Designing a nanobody against a bacterial DUF1491 domain-containing protein

How does a binder grip a surface where charged and nonpolar groups lie side by side? This site on a bacterial DUF1491 domain-containing protein mixes acids, lysines, threonines and isoleucines across strand and helix. Covering nonpolar surface is generally favorable, but taking water away from a charge has a cost.

The target sequence: MIIELKSEILINAGIRAAERNFTNAYVTKRGDSEAGAIFVKVDTLDGYAKLFTRNLKYDLINENDVVEFVNLYPDKKLQNIDIDKRITKEIQIDSDCWIVEIEDKEGRNPFQNLNC

The starting nanobody: EVQLVESGGGLVQPGGSLRLSCAASGFTSGLKLAAWFRQAPGKEREGVSGIHLVVGSTYYADSVKGRFTISSDNAKNTVYLQMNSLRPEDTAVYYCARTRLYDIDLSDEGIFAYWGKGTLVTVSS

Predicted complex (target, then binder):
């Protein structure tokens, strides 16, 4: 039997990781507790933000214990409003997704490298 | 720290107009919804109007539709409530509120994390 990590468990683990580092983290939209897609916005506190999502293909191929997130805009510096518009569009497409929003000047994603 | 400050309340005759303003200060990044609530003497606080600050969608309680208009000026971090055709039953303390959540529900004030102190509107002859 293969036990897959439920989305809500991963969300809770990521929030706890942020709290341990005194990083503000908010669940701004709840999704499906078992299989909801996960988007992480990281507000860098200068008017800009990064947007990450879980890379399920990488996780399945490598079968490792580390959850990987990918930056949807790795070569761009996008304003908060543009990231918020992108997130609003994702919610319209998939109402079961989770949205987490992080405040971190260095743009770190506390969900990266979770060992669940 | 986020602070919300309402202004524009006062005394007005029935049929008159007022424009309320709610200026936000502090770190307001990530606040996606704004709303106006009101509380008349002896009554529960009720939702009046809301706006999604990202896409501009607007929401109104049935009692104010066609008379009140919500708008925003994102560059000034300010939300407005234009109140026309005012009635004595519109007399209340008006509060502005903000939330980081994406889903608006004017019937559930608990989803709003940030509140102003209120401004009094009195509609009387």
């Amino acid at each position: 039997m293969i036990i897959e990590l439920k989305s809500e468990i991963l969300i809770n683990a990521g929030i706890r990781a942020a709290e341990r580092n005194f990083t503000n983290a908010y669940v701004t939209k709840r999704g499906d507790s078992e299989a909801g897609a996960i988007f992480v916005k990281v507000d860098t506190l200068d008017g800009y933000a990064k947007l990450f999502t879980r890379n399920l293909k990488y996780d399945l191929i490598n079968e490792n214990d580390v959850v990987e997130f990918v930056n949807l805009y790795p070569d761009k510096k996008l304003q908060n409003i543009d990231i918020d518009k992108r997130i609003t569009k994702e919610i319209q497409i998939d109402s079961d997704c989770w949205i987490v929003e992080i405040e971190d000047k260095e743009g770190r994603n506390p969900f990266q490298n979770l060992n669940c | 720290e986020v602070q919300l400050v309402e202004s524009g309340g006062g005394l007005v005759q029935p049929g008159g107009s007022l424009r309320l303003s709610c200026a936000a200060s502090g770190f307001t990044s990530g606040l996606k919804l704004a709303a106006w609530f009101r509380q008349a003497p002896g009554k529960e606080r009720e939702g009046v109007s809301g706006i999604h600050l990202v896409v501009g969608s607007t929401y109104y309680a049935d009692s104010v539709k066609g008379r009140f208009t919500i708008s925003s000026d994102n560059a000034k971090n300010t939300v407005y409530l234009q109140m026309n055709s005012l009635r004595p039953e519109d007399t209340a303390v008006y509060y502005c509120a903000r939330t980081r959540l994406y889903d608006i529900d004017l019937s559930d004030e608990g989803i709003f994390a940030y509140w102003g102190k209120g401004t009094l509107v009195t509609v009387s002859s």

All structures here, and all verdicts on whether binding rises, falls or holds, are computed rather than measured. Each mutant is made from the baseline, the best design so far, and compared with it.

1. L101S shortens a CDR3 leucine that rests against target T28. Would dropping this mutant mean missing a better binder? Prediction: no, it binds about the same, and the baseline stays. Serine only grazes T28, which suggests that the leucine's packing contributes little.

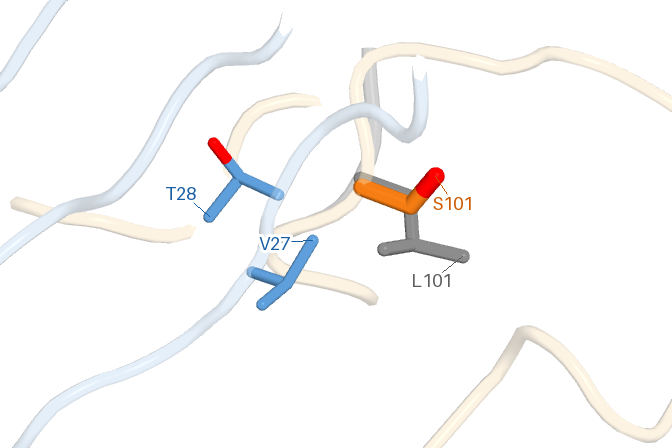
L101S beside target V27 and T28, with the old side chain gray, the new one orange and target residues blue. In every panel, a dashed line is a polar contact in that particular model; the text counts only contacts that most of the models share.

2. G30T adds a side chain in CDR1, where glycine just brushes target E101. Is it an improvement over the baseline? Prediction: no, it is a step backward. Threonine lightly touches target D43, binder K32 gains packing against target D84, and binder S29 loses its hydrogen bond to target N80. A branched residue may disturb the loop's shape.

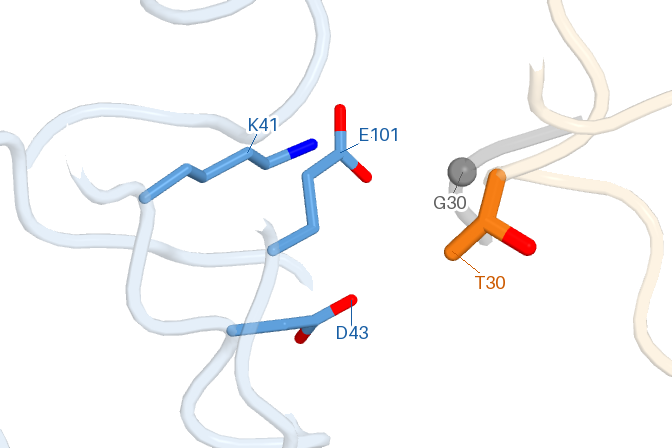
G30T with target K41, D43 and E101.

3. Y102E replaces a CDR3 tyrosine that lies against target T28, I87, I91 and I99, hydrogen-bonds to target E101, and pairs its backbone with that of T28. Which way does binding move? Prediction: downward. Glutamate keeps the backbone bond and touches target T28, K29 and I91, but brings its negative charge near E101. Repulsion and reduced nonpolar packing probably both contribute.

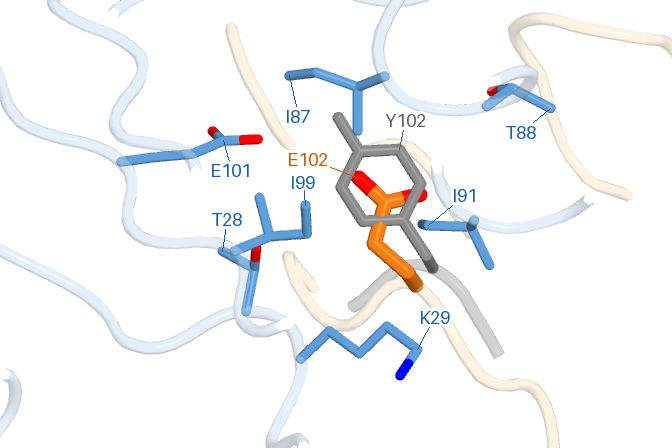
Y102E among target T28, K29, I87, I91, I99 and E101.

4. Y102G removes the same ring from its place against target T28 and the isoleucines. Would we overlook a better binder by setting it aside? Prediction: no, binding declines sharply. No reliable bound arrangement emerges, so new contacts cannot be read. Glycine presumably leaves the nonpolar patch uncovered and loosens the loop.

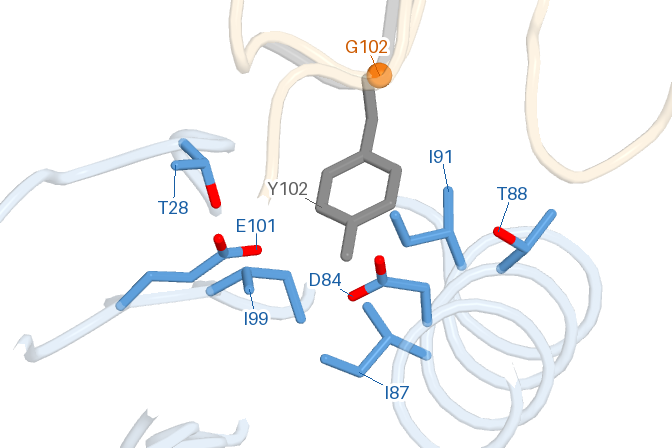
Y102G laid onto the earlier design's pose, with target T28, I87, I91, I99 and E101.

5. R100P changes the CDR3 arginine that leans on target Y26 and forms a salt bridge with target E103. Does it improve on the baseline? Prediction: no, it is a large step backward. The nanobody cannot be placed with confidence. Proline has no charge to pair with E103 and may also distort the backbone.

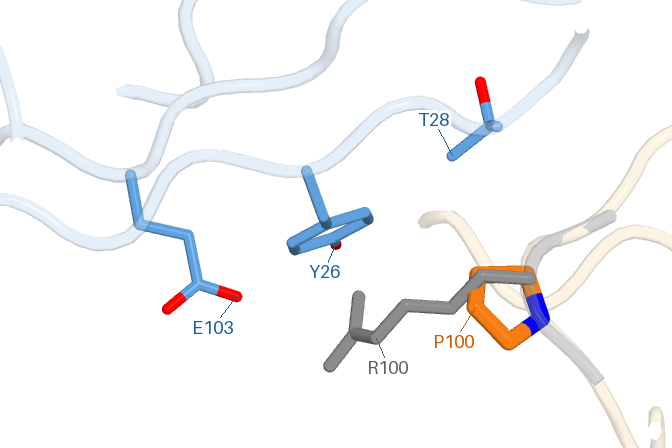
R100P with target Y26, T28 and E103.

6. V55Y enlarges a CDR2 valine that sits against T88 on the target's helix. In which direction does binding go? Prediction: it deteriorates. Tyrosine also sits against T88, so the contacts do not explain the decline.

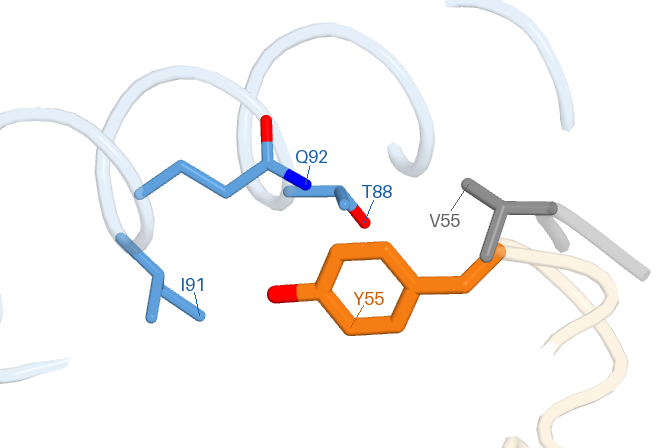
V55Y with target T88, I91 and Q92.

7. H52F replaces a CDR2 histidine that only skims target T88. Would leaving it out cost us a better binder? Prediction: yes, it binds better, and H52F enters the baseline. Phenylalanine packs against T88, and binder F27 gains contact with target D43. Meanwhile, binder S29 loses its bond to target N80, and binder Y102 loses its packing with target I99 and its bond to target E101. The nonpolar ring may suit the threonine's methyl group well enough to outweigh these losses.

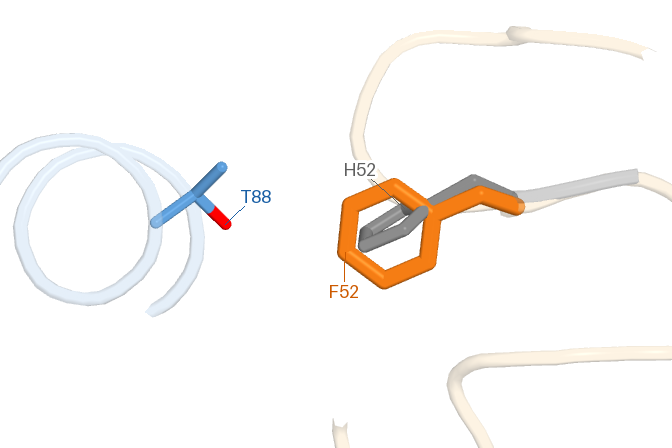
H52F beside target T88.

8. R100S puts a small polar residue in place of the arginine that engages target Y26 and E103. Is this an advance on the new baseline? Prediction: no, it is far worse. Serine makes only glancing contact with target T28, and binder F27 loses its packing with E103. Binder S29 regains its bond to target N80, but that apparently cannot replace the arginine's reach and charge.

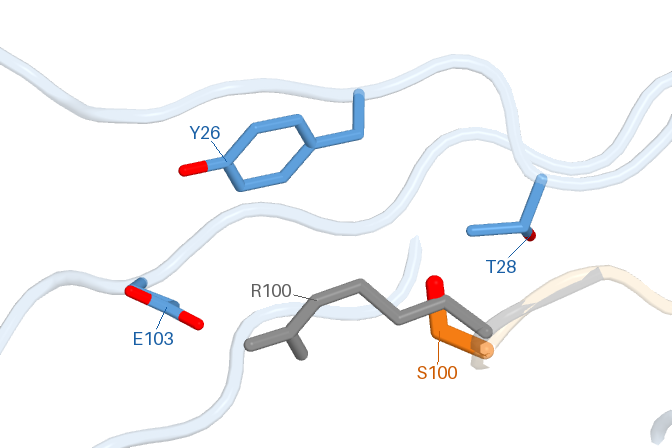
R100S with target Y26, T28 and E103.

9. G30D places an acid at the CDR1 glycine that brushes target E101. Where does binding head? Prediction: steeply downward. The model finds no dependable placement. Since threonine also loses ground here, the loop may need glycine's small size or flexibility, and repulsion from E101 could add to the penalty.

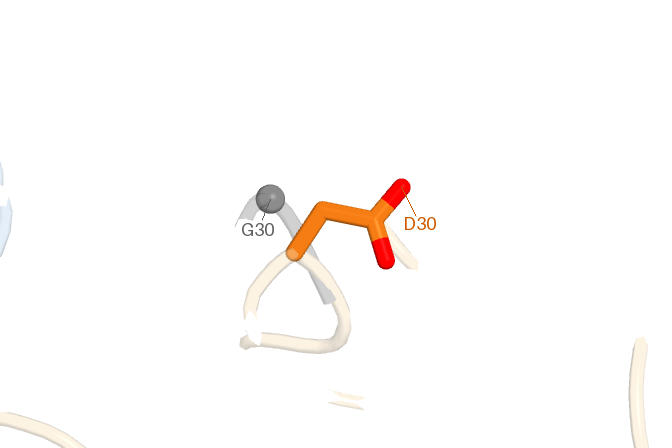
G30D, with no target residue close enough to be drawn.

10. V55D puts an acid in CDR2, where the valine has no stable target contact in this baseline. Would discarding it mean missing a better binder? Prediction: yes, it binds better, and V55D is carried forward with H52F. Aspartate makes no stable contact either. Binder Y102 recovers its bond to target E101, while binder F52 loses its packing against target T88. The effect may be indirect, and the contacts do not settle its cause.

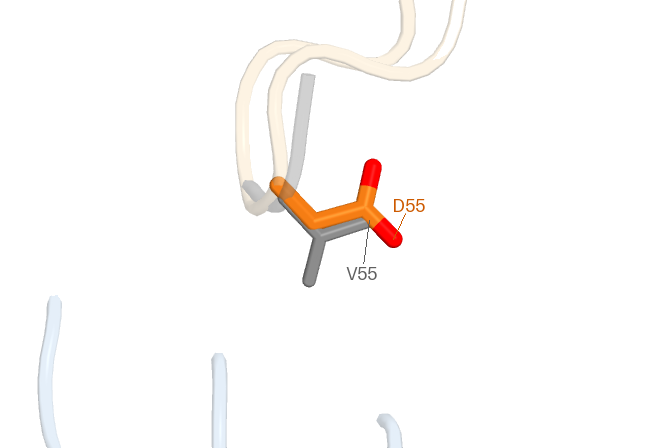
V55D, with no target residue near enough to show.

11. L33H changes a CDR1 leucine that has no lasting contact with the target. Does it beat the baseline? Prediction: yes, it is an improvement, and L33H joins H52F and V55D. Histidine also lacks a lasting contact, but its neighbor K32 now packs against target D84, and binder F52 again meets target T88. A shift in how the loops sit may be responsible, even though it brings K32 near the like charge of target K41.

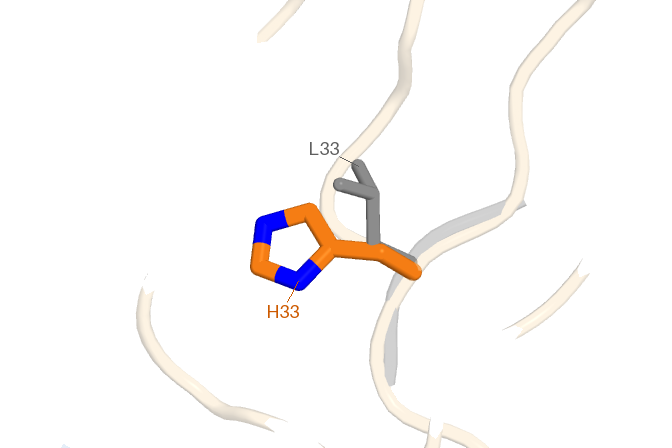
L33H, with no target residue within drawing distance.

12. Y102N replaces the tyrosine that now covers target T28, I87 and I91 and hydrogen-bonds to target D84 and E101. Does binding rise, fall or hold? Prediction: it falls. Asparagine keeps the backbone pairing with T28, adds a hydrogen bond to it and still touches I91. It misses I87 and the acids, which suggests that a short polar side chain cannot span the patch as tyrosine does.

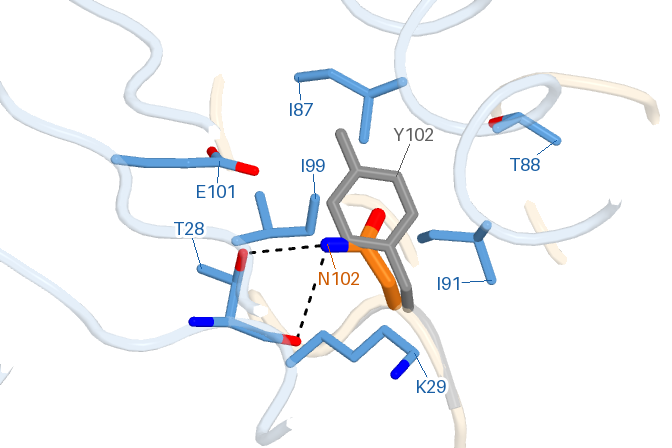
Y102N among target T28, I87, I91 and E101.

13. Y102G, now made in the updated baseline, strips away the side chain that meets target T28, I87, I91, D84 and E101. Would skipping it forfeit a better binder? Prediction: no, binding drops greatly. Again no trustworthy complex emerges, so the gains in the other loops apparently do not make the ring dispensable.

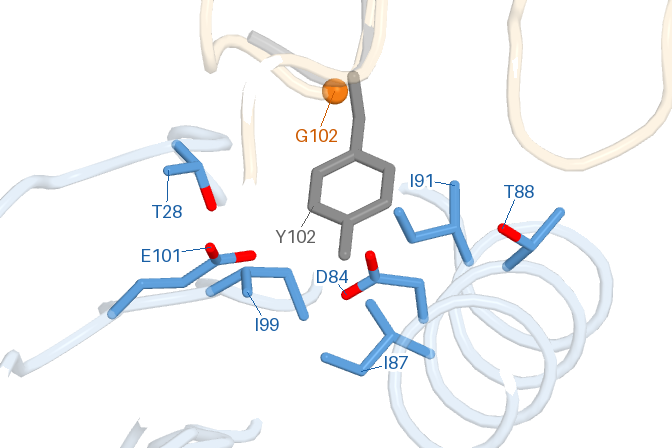
Y102G laid onto the earlier design's pose, with target T28, D84, I87, I91 and E101.

14. R100S also returns in this baseline, where the arginine still meets target Y26 and E103. Is the mutant an improvement? Prediction: no, it is a step backward. Serine scarcely reaches target T28, and binder Y102 gains contact with target K29 but loses its bond to target E101. The penalty is milder than before, though the missing salt bridge and packing remain its likely cause.

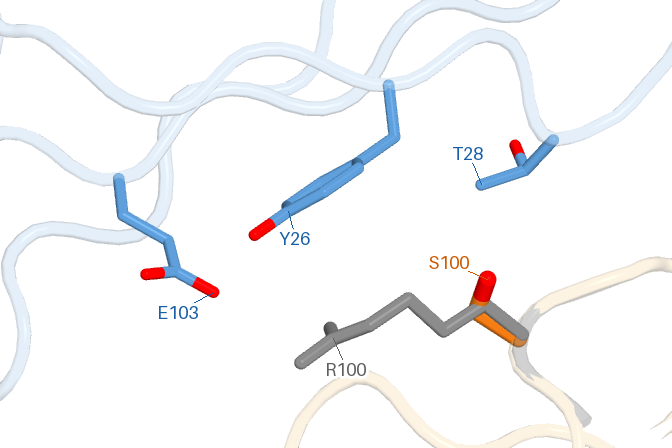
R100S beside target Y26, T28 and E103.

15. F52H restores the original histidine where phenylalanine presses against target T88. Which way does binding shift? Prediction: downward. Histidine only skims T88, and target D84 loses both its packing with binder K32 and its hydrogen bond with binder Y102. This reversal supports the inference that phenylalanine seats CDR2 better against the helix.

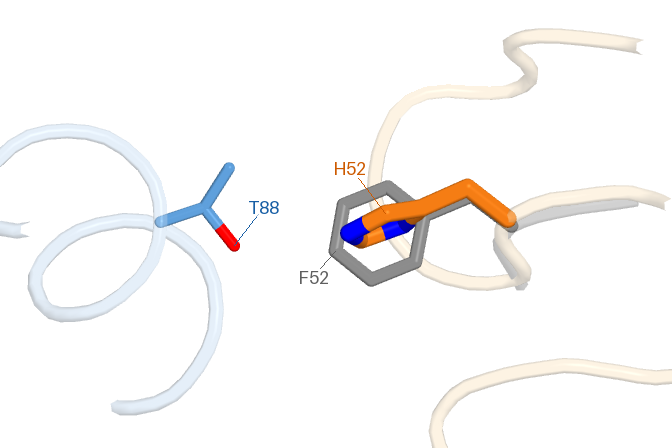
F52H beside target T88.

The best design overall carries L33H, H52F and V55D. It is predicted to bind far better than the start, and its interface is modelled with confidence.

Its sequence: EVQLVESGGGLVQPGGSLRLSCAASGFTSGLKHAAWFRQAPGKEREGVSGIFLVDGSTYYADSVKGRFTISSDNAKNTVYLQMNSLRPEDTAVYYCARTRLYDIDLSDEGIFAYWGKGTLVTVSS

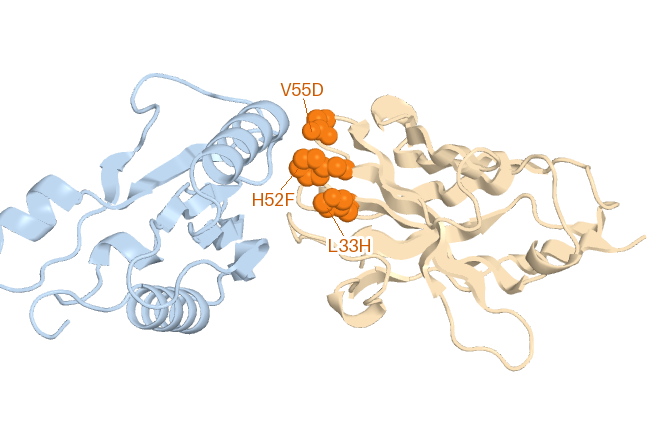
The whole final complex, with the target pale blue, the binder pale orange and the side chains that differ from the start as orange spheres.

What, then, does this target want? In CDR3, the predictions favor a long, positive arginine at binder position 100, reaching target Y26 and E103. They also favor tyrosine at 102, which pairs with the backbone of target T28, covers target I87 and I91, and hydrogen-bonds to nearby acids. Binder position 101 accepts either leucine or serine.

In CDR2, they favor phenylalanine at 52 against target T88 and aspartate at 55, and in CDR1, glycine at 30 and histidine at 33. The benefits at 33 and 55 appear indirect. The modelled interface also includes binder F27 against target L45, binder S29 bonded to target D43, binder K32 paired with target E101, and binder V54 against target D84 and K85, though no mutant tests these positions.

The predictions argue against threonine or aspartate at binder position 30, histidine at 52, tyrosine at 55, proline or serine at 100, and glycine, asparagine or glutamate in place of the ring at 102.